Client: The target is methylmalonyl-CoA mutase from Streptomycetaceae: MSLTVVTCNAQYRGLLACGATSLSVVFDLPTRMGRDSDAPMASGHVGRTGVAVDSVDDMRVLFSGIPLDRISTSMAAGASAAVLVLLYQLVAEEQGVAADRLRGQAARRSRIFPPGPSARLDAELRAYCRSEIPEWFTGPQPAAAPARHGHGSTDPAVEARQAERIAKLRAWRCQERVAEALLRMRRAAAGSDNVVYPMKDALSAGATVGEVCDVLRDTWGTHPPAAADHAGGADPAGATAWRPPDPRSRRGQPFR

The starting nanobody, numbered sequentially along its chain, is: QVQLQESGGGLVQAGGSLRLSCAASGRTSDIYAMGWYRQAPGKERELVATIFIFGYALYADSVRGRFTIARDNAKNTVYLQMNSLNPEDTAVYYCNAKSLGSSGHGTESYWGQGTQVTVSS

Predicted complex (target, then binder):
């Protein structure tokens, strides 16, 4: 069974109804690597090892009916931790939750950017949280994550539905507001200003996870894949340009 | 503070193709969108296509599927490939660039001089 924001929301609400006070969220491979679910390199991975989250719309569904001031949330976020923390904060703001009542953690499991920029982003996220969501790193470790669906093929219907959600978001958002916010992110990334502040503005305007991360990849570069993964592609097809994978993706390996 | 240089207009038979280009110079680092508008005689200027700095493109319904906009980031140049042209595409085509304002807020719009496209039946 592939995970979706709807099915994960139902599981979380069930856990809370049974008395849980913390949640653990496992995101799918494209989300952890900062790629949109409709990107060619995401094909075959959407919803497979966790839930796909591409925007604030997805995070809103994931935590629908869940008061964020009453739980602690652990995110196995990978390299996109800053983006996912910001999406979580935006949902909490929509609920009217005070910033000092947000508790959680977001562990980085893999890298999108070279070591220097990755360390910079980690430091800037910590500085941002100390200022804007000061209790974020004080939450208890969650007891268990939801079951992961990580073996075998993805459900093509889940992938198609997620791509449709992104297309709808892009069609209805204000393109100018998104583009302006992403450009301010690029300015910060090229300079020394904290990138997390304009990143929040971009996500609030309806920028996707992939779009935000692409700004940083374009400015800071991309962490090269391990030697076994081929330079220039995360796909077993092995070309320097993107090529369609066979119907099965690499099993359980993070793509880079 | 942005200058736009257009090229590629001209006369073409119906069913033919043209490729417009527009190169931006000056303070180009603040440009967040570039695109094309057109104005036929006696009509208001209308959007044809625009491309945002991070790749998303919008098209007028009348050109969707026939025209393609693309950006060469290294050259600060936008291209409009126009296929399957018909006489109703006849107009002056203007390049447009949208930029963040120099004061750090607001936005500014810059226009090219225009290039004539004429499609004969």
């Amino acid at each position: 069974m592939s995970l979706t924001v709807v099915t994960c929301n139902a599981q979380y609400r069930g856990l809370l109804a049974c008395g849980a006070t913390s949640l653990s969220v496992v995101f799918d491979l494209p989300t952890r690597m900062g790629r949109d679910s409709d990107a060619p390199m995401a094909s075959g991975h959407v919803g497979r090892t966790g839930v796909a989250v591409d925007s604030v719309d997805d995070m809103r569904v994931l935590f629908s009916g869940i008061p964020l001031d009453r739980i602690s949330t652990s995110m196995a976020a990978g390299a996109s931790a800053a983006v996912l923390v910001l999406l979580y904060q935006l949902v909490a703001e929509e609920q009217g939750v005070a910033a000092d009542r947000l508790r959680g953690q977001a562990a980085r499991r893999s890298r999108i950017f070279p070591p220097g920029p990755s360390a910079r982003l980690d430091a800037e996220l910590r500085a941002y949280c100390r200022s804007e969501i000061p209790e974020w790193f004080t939450g208890p470790q969650p007891a268990a994550a939801p079951a992961r669906h990580g073996h075998g093929s993805t459900d093509p219907a889940v992938e198609a539905r997620q791509a449709e959600r992104i297309a709808k978001l892009r069609a209805w958002r204000c393109q100018e507001r998104v583009a302006e916010a992403l450009l301010r992110m690029r300015r910060a990334a090229a300079g020394s200003d904290n990138v997390v502040y304009p990143m929040k503005d971009a996500l609030s305007a309806g920028a996707t996870v992939g779009e935000v991360c692409d700004v940083l990849r374009d400015t800071w570069g991309t962490h090269p894949p391990a030697a076994a993964d081929h330079a220039g592609g995360a796909d077993p097809a092995g070309a320097t340009a993107w090529r369609p994978p066979d119907p099965r993706s690499r099993r359980g390996q993070p793509f880079r | 503070q942005v200058q736009l240089q257009e090229s590629g207009g001209g006369l073409v038979q119906a069913g033919g193709s043209l490729r417009l280009s527009c190169a931006a110079s000056g303070r180009t680092s603040d440009i967040y969108a570039m695109g094309w508008y057109r104005q036929a005689p006696g009509k208001e200027r209308e959007l044809v296509a625009t491309i945002f700095i991070f790749g998303y493109a919008l098209y007028a319904d009348s050109v969707r599927g026939r025209f393609t906009i693309a950006r060469d980031n290294a050259k600060n140049t936008v291209y409009l490939q126009m296929n399957s042209l018909n006489p109703e595409d006849t107009a002056v085509y203007y390049c447009n660039a949208k930029s963040l304002g120099s004061s750090g807020h607001g936005t500014e719009s810059y226009w090219g001089q225009g290039t004539q496209v004429t499609v004969s039946s």

Consultant: All structures and binding effects here are predictions, not experimental findings.

Client: What does Tyr56Asn in the binder's CDR2 do?

Consultant: It is predicted to be harmless. Tyrosine rests against target Arg170 and Gln175, whereas the shorter asparagine only grazes Gln175, and binder Leu100 loses touch with target Glu180. The ring seems dispensable, but with nothing gained, the starting design remains the current lead.

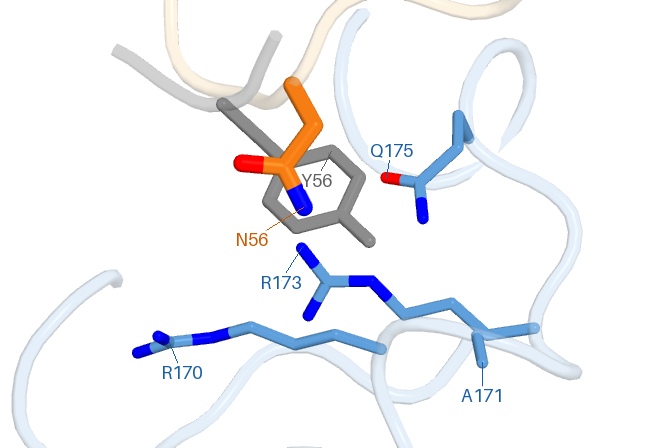
Tyr56Asn is shown with the old side chain gray, the new one orange, and target residues, including Arg170 and Gln175, blue. These views use one predicted model apiece and draw its polar contacts as dashes; the text goes by what most predictions agree on, which may be fewer bonds.

Client: And Tyr56Arg?

Consultant: That edit is predicted to be helpful, and this candidate becomes the current lead. Arginine keeps the packing against target Arg170 and Gln175, while binder Leu100 again leaves target Glu180. The new positive charge sits near target Arg170 and Arg173, which would normally repel it, so the contacts do not explain the gain.

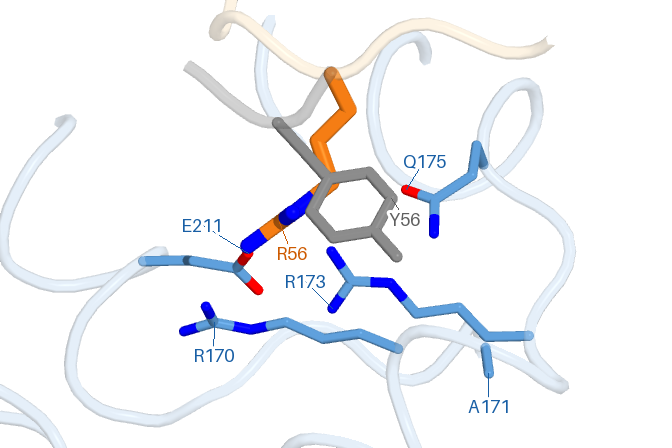
Tyr56Arg appears beside target Arg170, Arg173, Gln175 and Glu211.

Client: What about Phe54Leu, also in CDR2?

Consultant: It is predicted to be very harmful. Phenylalanine lies against target Leu182, Arg186 and Val215. Leucine keeps the two hydrophobic partners but trades Arg186 for Glu211, and binder Ile53 gains contact with target Leu182. A flat ring may fit this patch better than a branched chain.

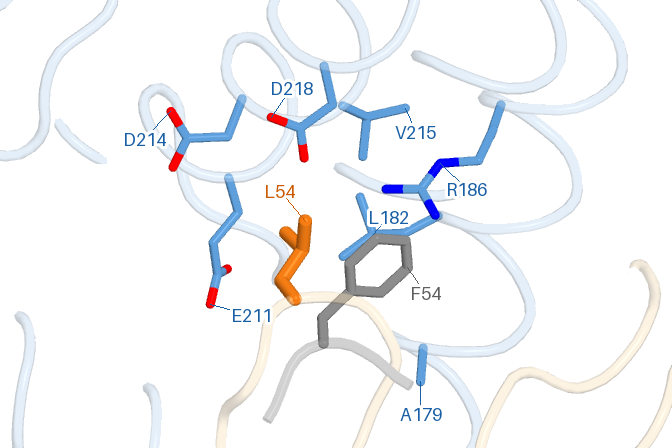
Phe54Leu is drawn with target Leu182, Arg186, Glu211 and Val215.

Client: How does Tyr32Phe in CDR1 fare?

Consultant: It comes out as helpful in the predictions, so the current lead now carries Phe32 and Arg56. Removing the hydroxyl gives up a hydrogen bond and packing with target Glu176, while the ring stays on Ala179, Glu180 and Leu183. Perhaps this partly hydrophobic helix face prefers a nonpolar ring, and the hydrogen bond does not repay the cost of taking the hydroxyl out of water.

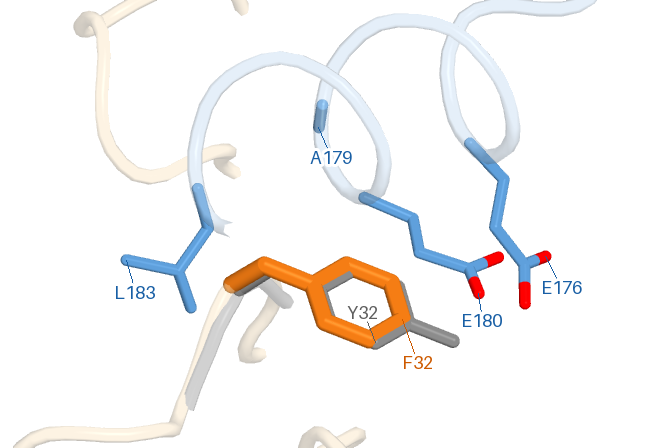
Tyr32Phe faces target Glu176, Ala179, Glu180 and Leu183.

Client: What happens with Phe52Gln in CDR2?

Consultant: The predicted effect is strongly harmful. Phenylalanine covers target Gln175, Glu176 and Ala179. Glutamine loses Glu176, and binder Ile53 comes away from target Leu183. A flexible polar amide is probably a poor substitute for a broad ring over the small Ala179.

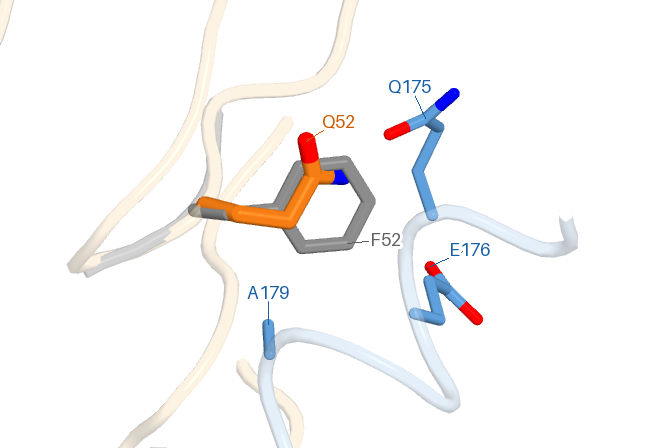
Phe52Gln is shown against target Gln175, Glu176 and Ala179.

Client: And the Phe54Trp candidate?

Consultant: This edit is predicted to be very harmful. In the current lead, Phe54 touches only target Leu182. Tryptophan adds Leu183, Arg186 and Val215, and binder Leu100 regains target Glu180. These extra contacts do not account for the result, though the bulkier ring may be hard to accommodate.

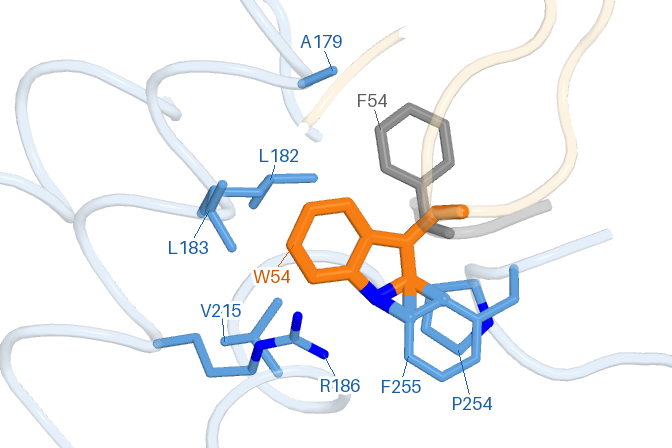
Phe54Trp sits among target Leu182, Leu183, Arg186 and Val215.

Client: What does Leu58Val in CDR2 do?

Consultant: It is expected to be harmless, and the current lead stays as it is. Leucine leans on target Gln175, which the shorter valine hardly reaches, while binder Lys98 gains a salt bridge to target Glu176. Either the lost packing matters little or the bridge offsets it.

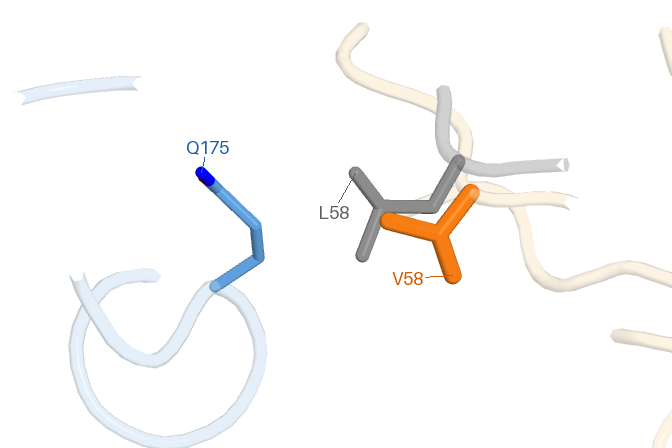
Leu58Val appears next to target Gln175.

Client: What about Arg56Leu?

Consultant: The predictions make it harmful. Leucine keeps target Gln175 but loses the packing on Arg170, and it removes the positive charge near Arg170 and Arg173. Relieving an apparent repulsion thus need not help. Arginine's combination of length and polarity may suit this spot, since tyrosine also reaches Arg170 yet does no better than asparagine.

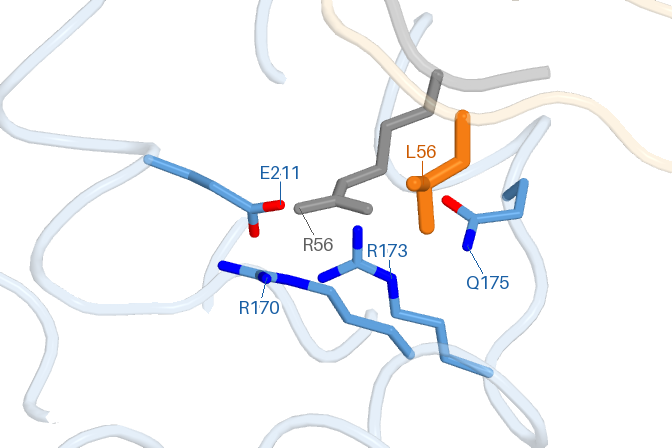
Arg56Leu is drawn near target Arg170, Arg173 and Gln175.

Client: How does Leu100Asn in CDR3 turn out?

Consultant: It is predicted to be severely harmful. Leucine nestles against target Leu183, Arg184 and Arg187. With asparagine, the binder cannot be placed reliably, so its new contacts are unknown. Target Leu183 and the arginines' carbon stems probably need a hydrophobic partner.

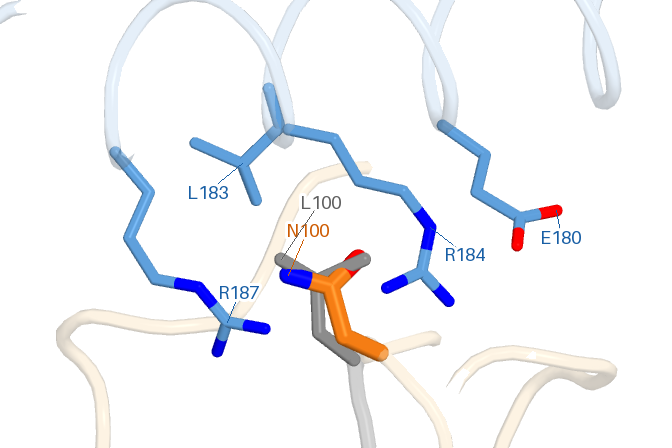
Leu100Asn is overlaid on the current lead's pose, beside target Leu183, Arg184 and Arg187.

Client: And Lys98His, in the same loop?

Consultant: A harmful effect is predicted. Lysine touches target Glu176, and histidine keeps that contact and adds a hydrogen bond. However, histidine is mostly neutral, so losing a positive charge beside the glutamate may outweigh the new bond.

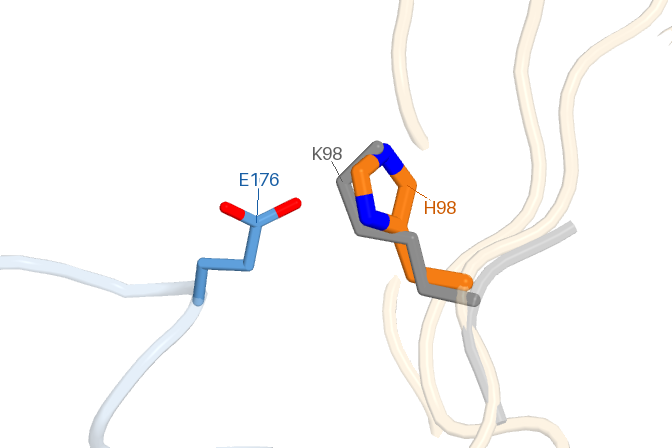
Lys98His is shown with target Glu176.

Client: What comes of Phe52Leu?

Consultant: It is predicted to be harmful, though less so than glutamine. Leucine meets the same target residues as the ring: Gln175, Glu176 and Ala179. Binder Arg56 moves away from target Arg170 and Arg173 and hydrogen-bonds to Gln175, and binder Lys98 forms a salt bridge with target Glu176. Hydrophobicity seems to supply only part of what the ring offers.

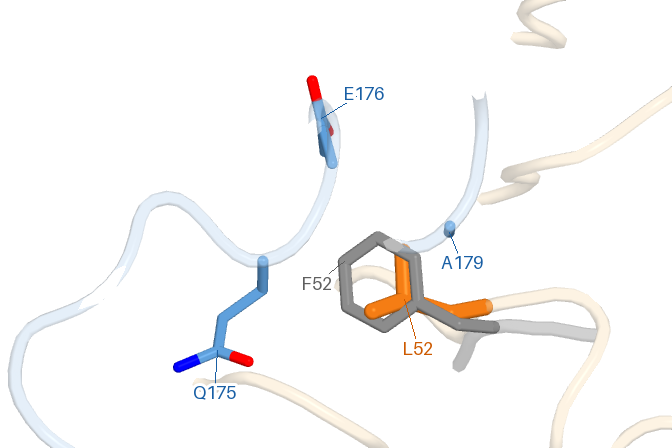
Phe52Leu lies by target Gln175, Glu176 and Ala179.

Client: What about Thr107Arg in CDR3?

Consultant: This one is modelled as harmless. Threonine rests on target Glu180, whereas arginine packs against Glu176 and forms salt bridges with both. Binder Lys98 also bridges to target Glu176, and binder Leu100 reaches target Glu180. The cost of desolvating and ordering these charges may cancel their attraction, and the edit is not kept.

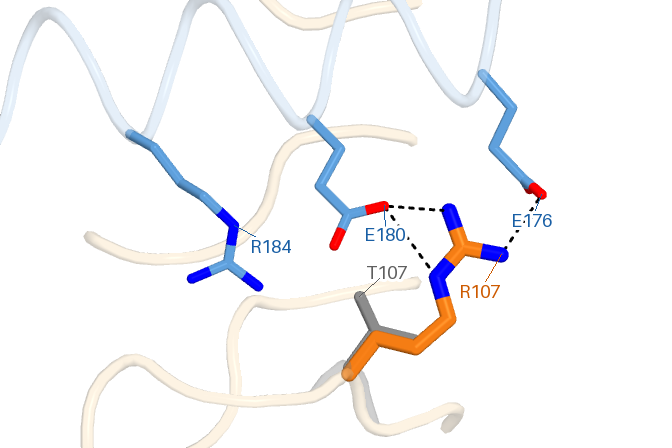
Thr107Arg appears with target Glu176, Glu180 and Arg184.

Client: And Phe52Arg?

Consultant: It is predicted to be highly harmful. The ring's packing on target Gln175, Glu176 and Ala179 gives way to a complex too uncertain to interpret. Together with glutamine and leucine, this suggests the position needs a nonpolar, preferably aromatic, side chain despite the nearby glutamate.

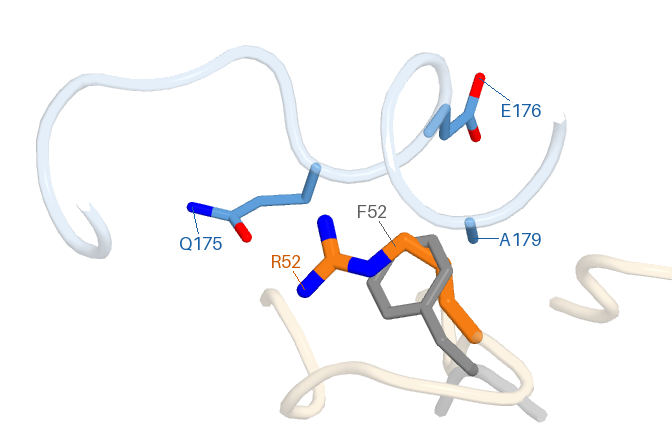
Phe52Arg is drawn alongside target Gln175, Glu176 and Ala179.

Client: How does the Leu100Glu candidate do?

Consultant: The edit is expected to be very harmful. Leucine's seat on target Leu183, Arg184 and Arg187 might seem to invite a negative charge, but no dependable binding arrangement emerges with glutamate. As with asparagine, lost hydrophobic packing is the likely cause.

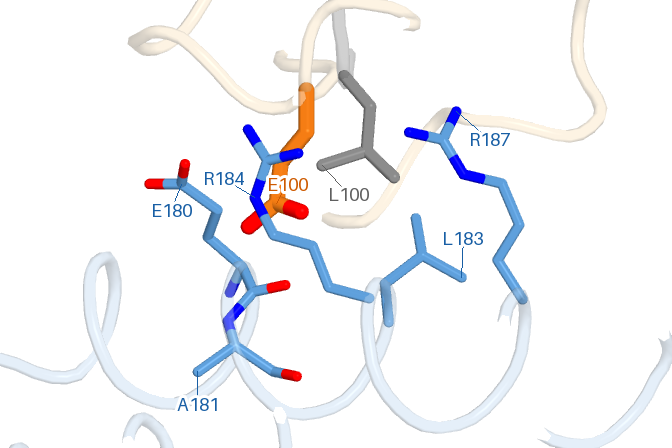
Leu100Glu is superimposed on the current lead's pose, near target Leu183, Arg184 and Arg187.

Client: What does Asp30Tyr in CDR1 do?

Consultant: The predictions mark it as severely harmful. Aspartate forms a salt bridge with target Arg187, which neutral tyrosine cannot make, and this candidate has no trustworthy placement. The lost charge, the added bulk or both may be responsible.

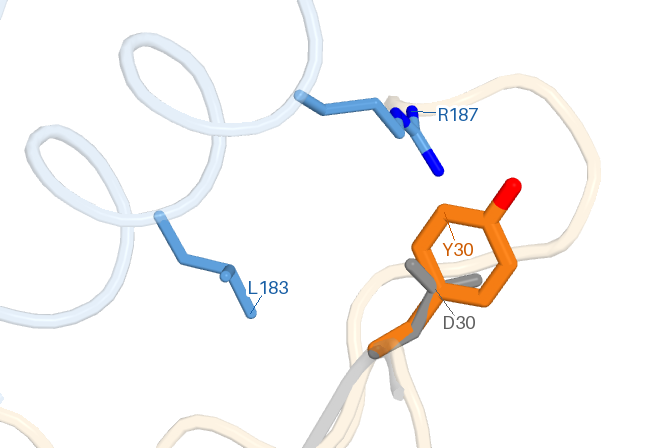
Asp30Tyr is laid onto the current lead's pose, next to target Leu183 and Arg187.

Client: And Thr107Asp?

Consultant: It is predicted to be very harmful. Where threonine simply touches target Glu180, aspartate puts a negative charge near both Glu176 and Glu180. Binder Gly106 also loses its backbone hydrogen bond to target Arg184, although binder Leu100 gains target Glu180. Repulsion is a plausible cause, since neutral threonine and positive arginine are both tolerated.

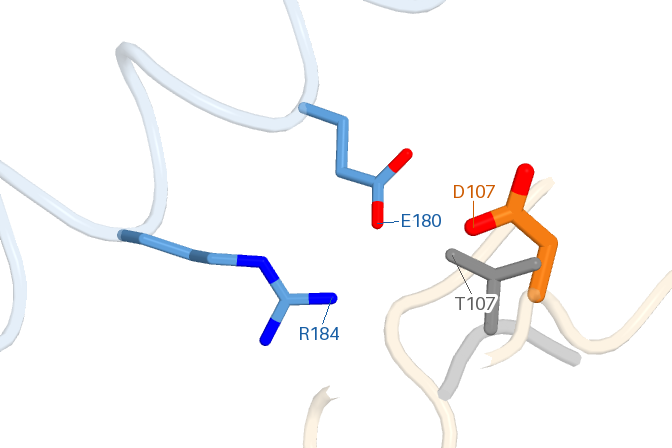
Thr107Asp is shown near target Glu180 and Arg184.

Client: Which design is best overall, and what does this target want?

Consultant: The best carries Tyr32Phe and Tyr56Arg, which together are predicted to be very helpful relative to the start: QVQLQESGGGLVQAGGSLRLSCAASGRTSDIFAMGWYRQAPGKERELVATIFIFGRALYADSVRGRFTIARDNAKNTVYLQMNSLNPEDTAVYYCNAKSLGSSGHGTESYWGQGTQVTVSS

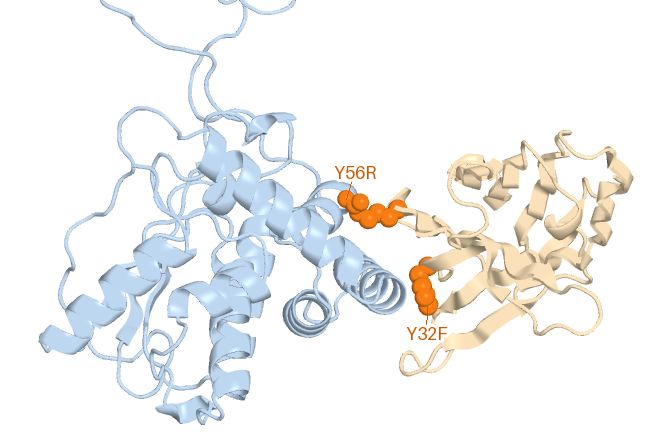
The whole final complex shows the target in pale blue and the binder in pale orange, with Phe32 and Arg56 as orange spheres.

Consultant: The predictions favor hydrophobic side chains along the target's helical surface from Gln175 to Arg187. That means phenylalanine at binder positions 32 and 52 around target Ala179, phenylalanine at 54 on target Leu182, and leucine at 100 against target Leu183, Arg184 and Arg187.

Around this core, they favor binder Asp30 paired with target Arg187, binder Lys98 beside target Glu176, and binder Arg56 on target Arg170 and Gln175. The backbones of binder Gly104 and Gly106 hydrogen-bond to target Arg184. There is some freedom at binder position 58, which accepts valine, and 107, which accepts arginine.

In the binder, they disfavor polar or charged replacements at 52 and 100, leucine at 52, 54 or 56, tryptophan at 54, tyrosine at 30, histidine at 98 and a negative charge at 107. Extra contacts or salt bridges alone are no assurance of better predicted binding.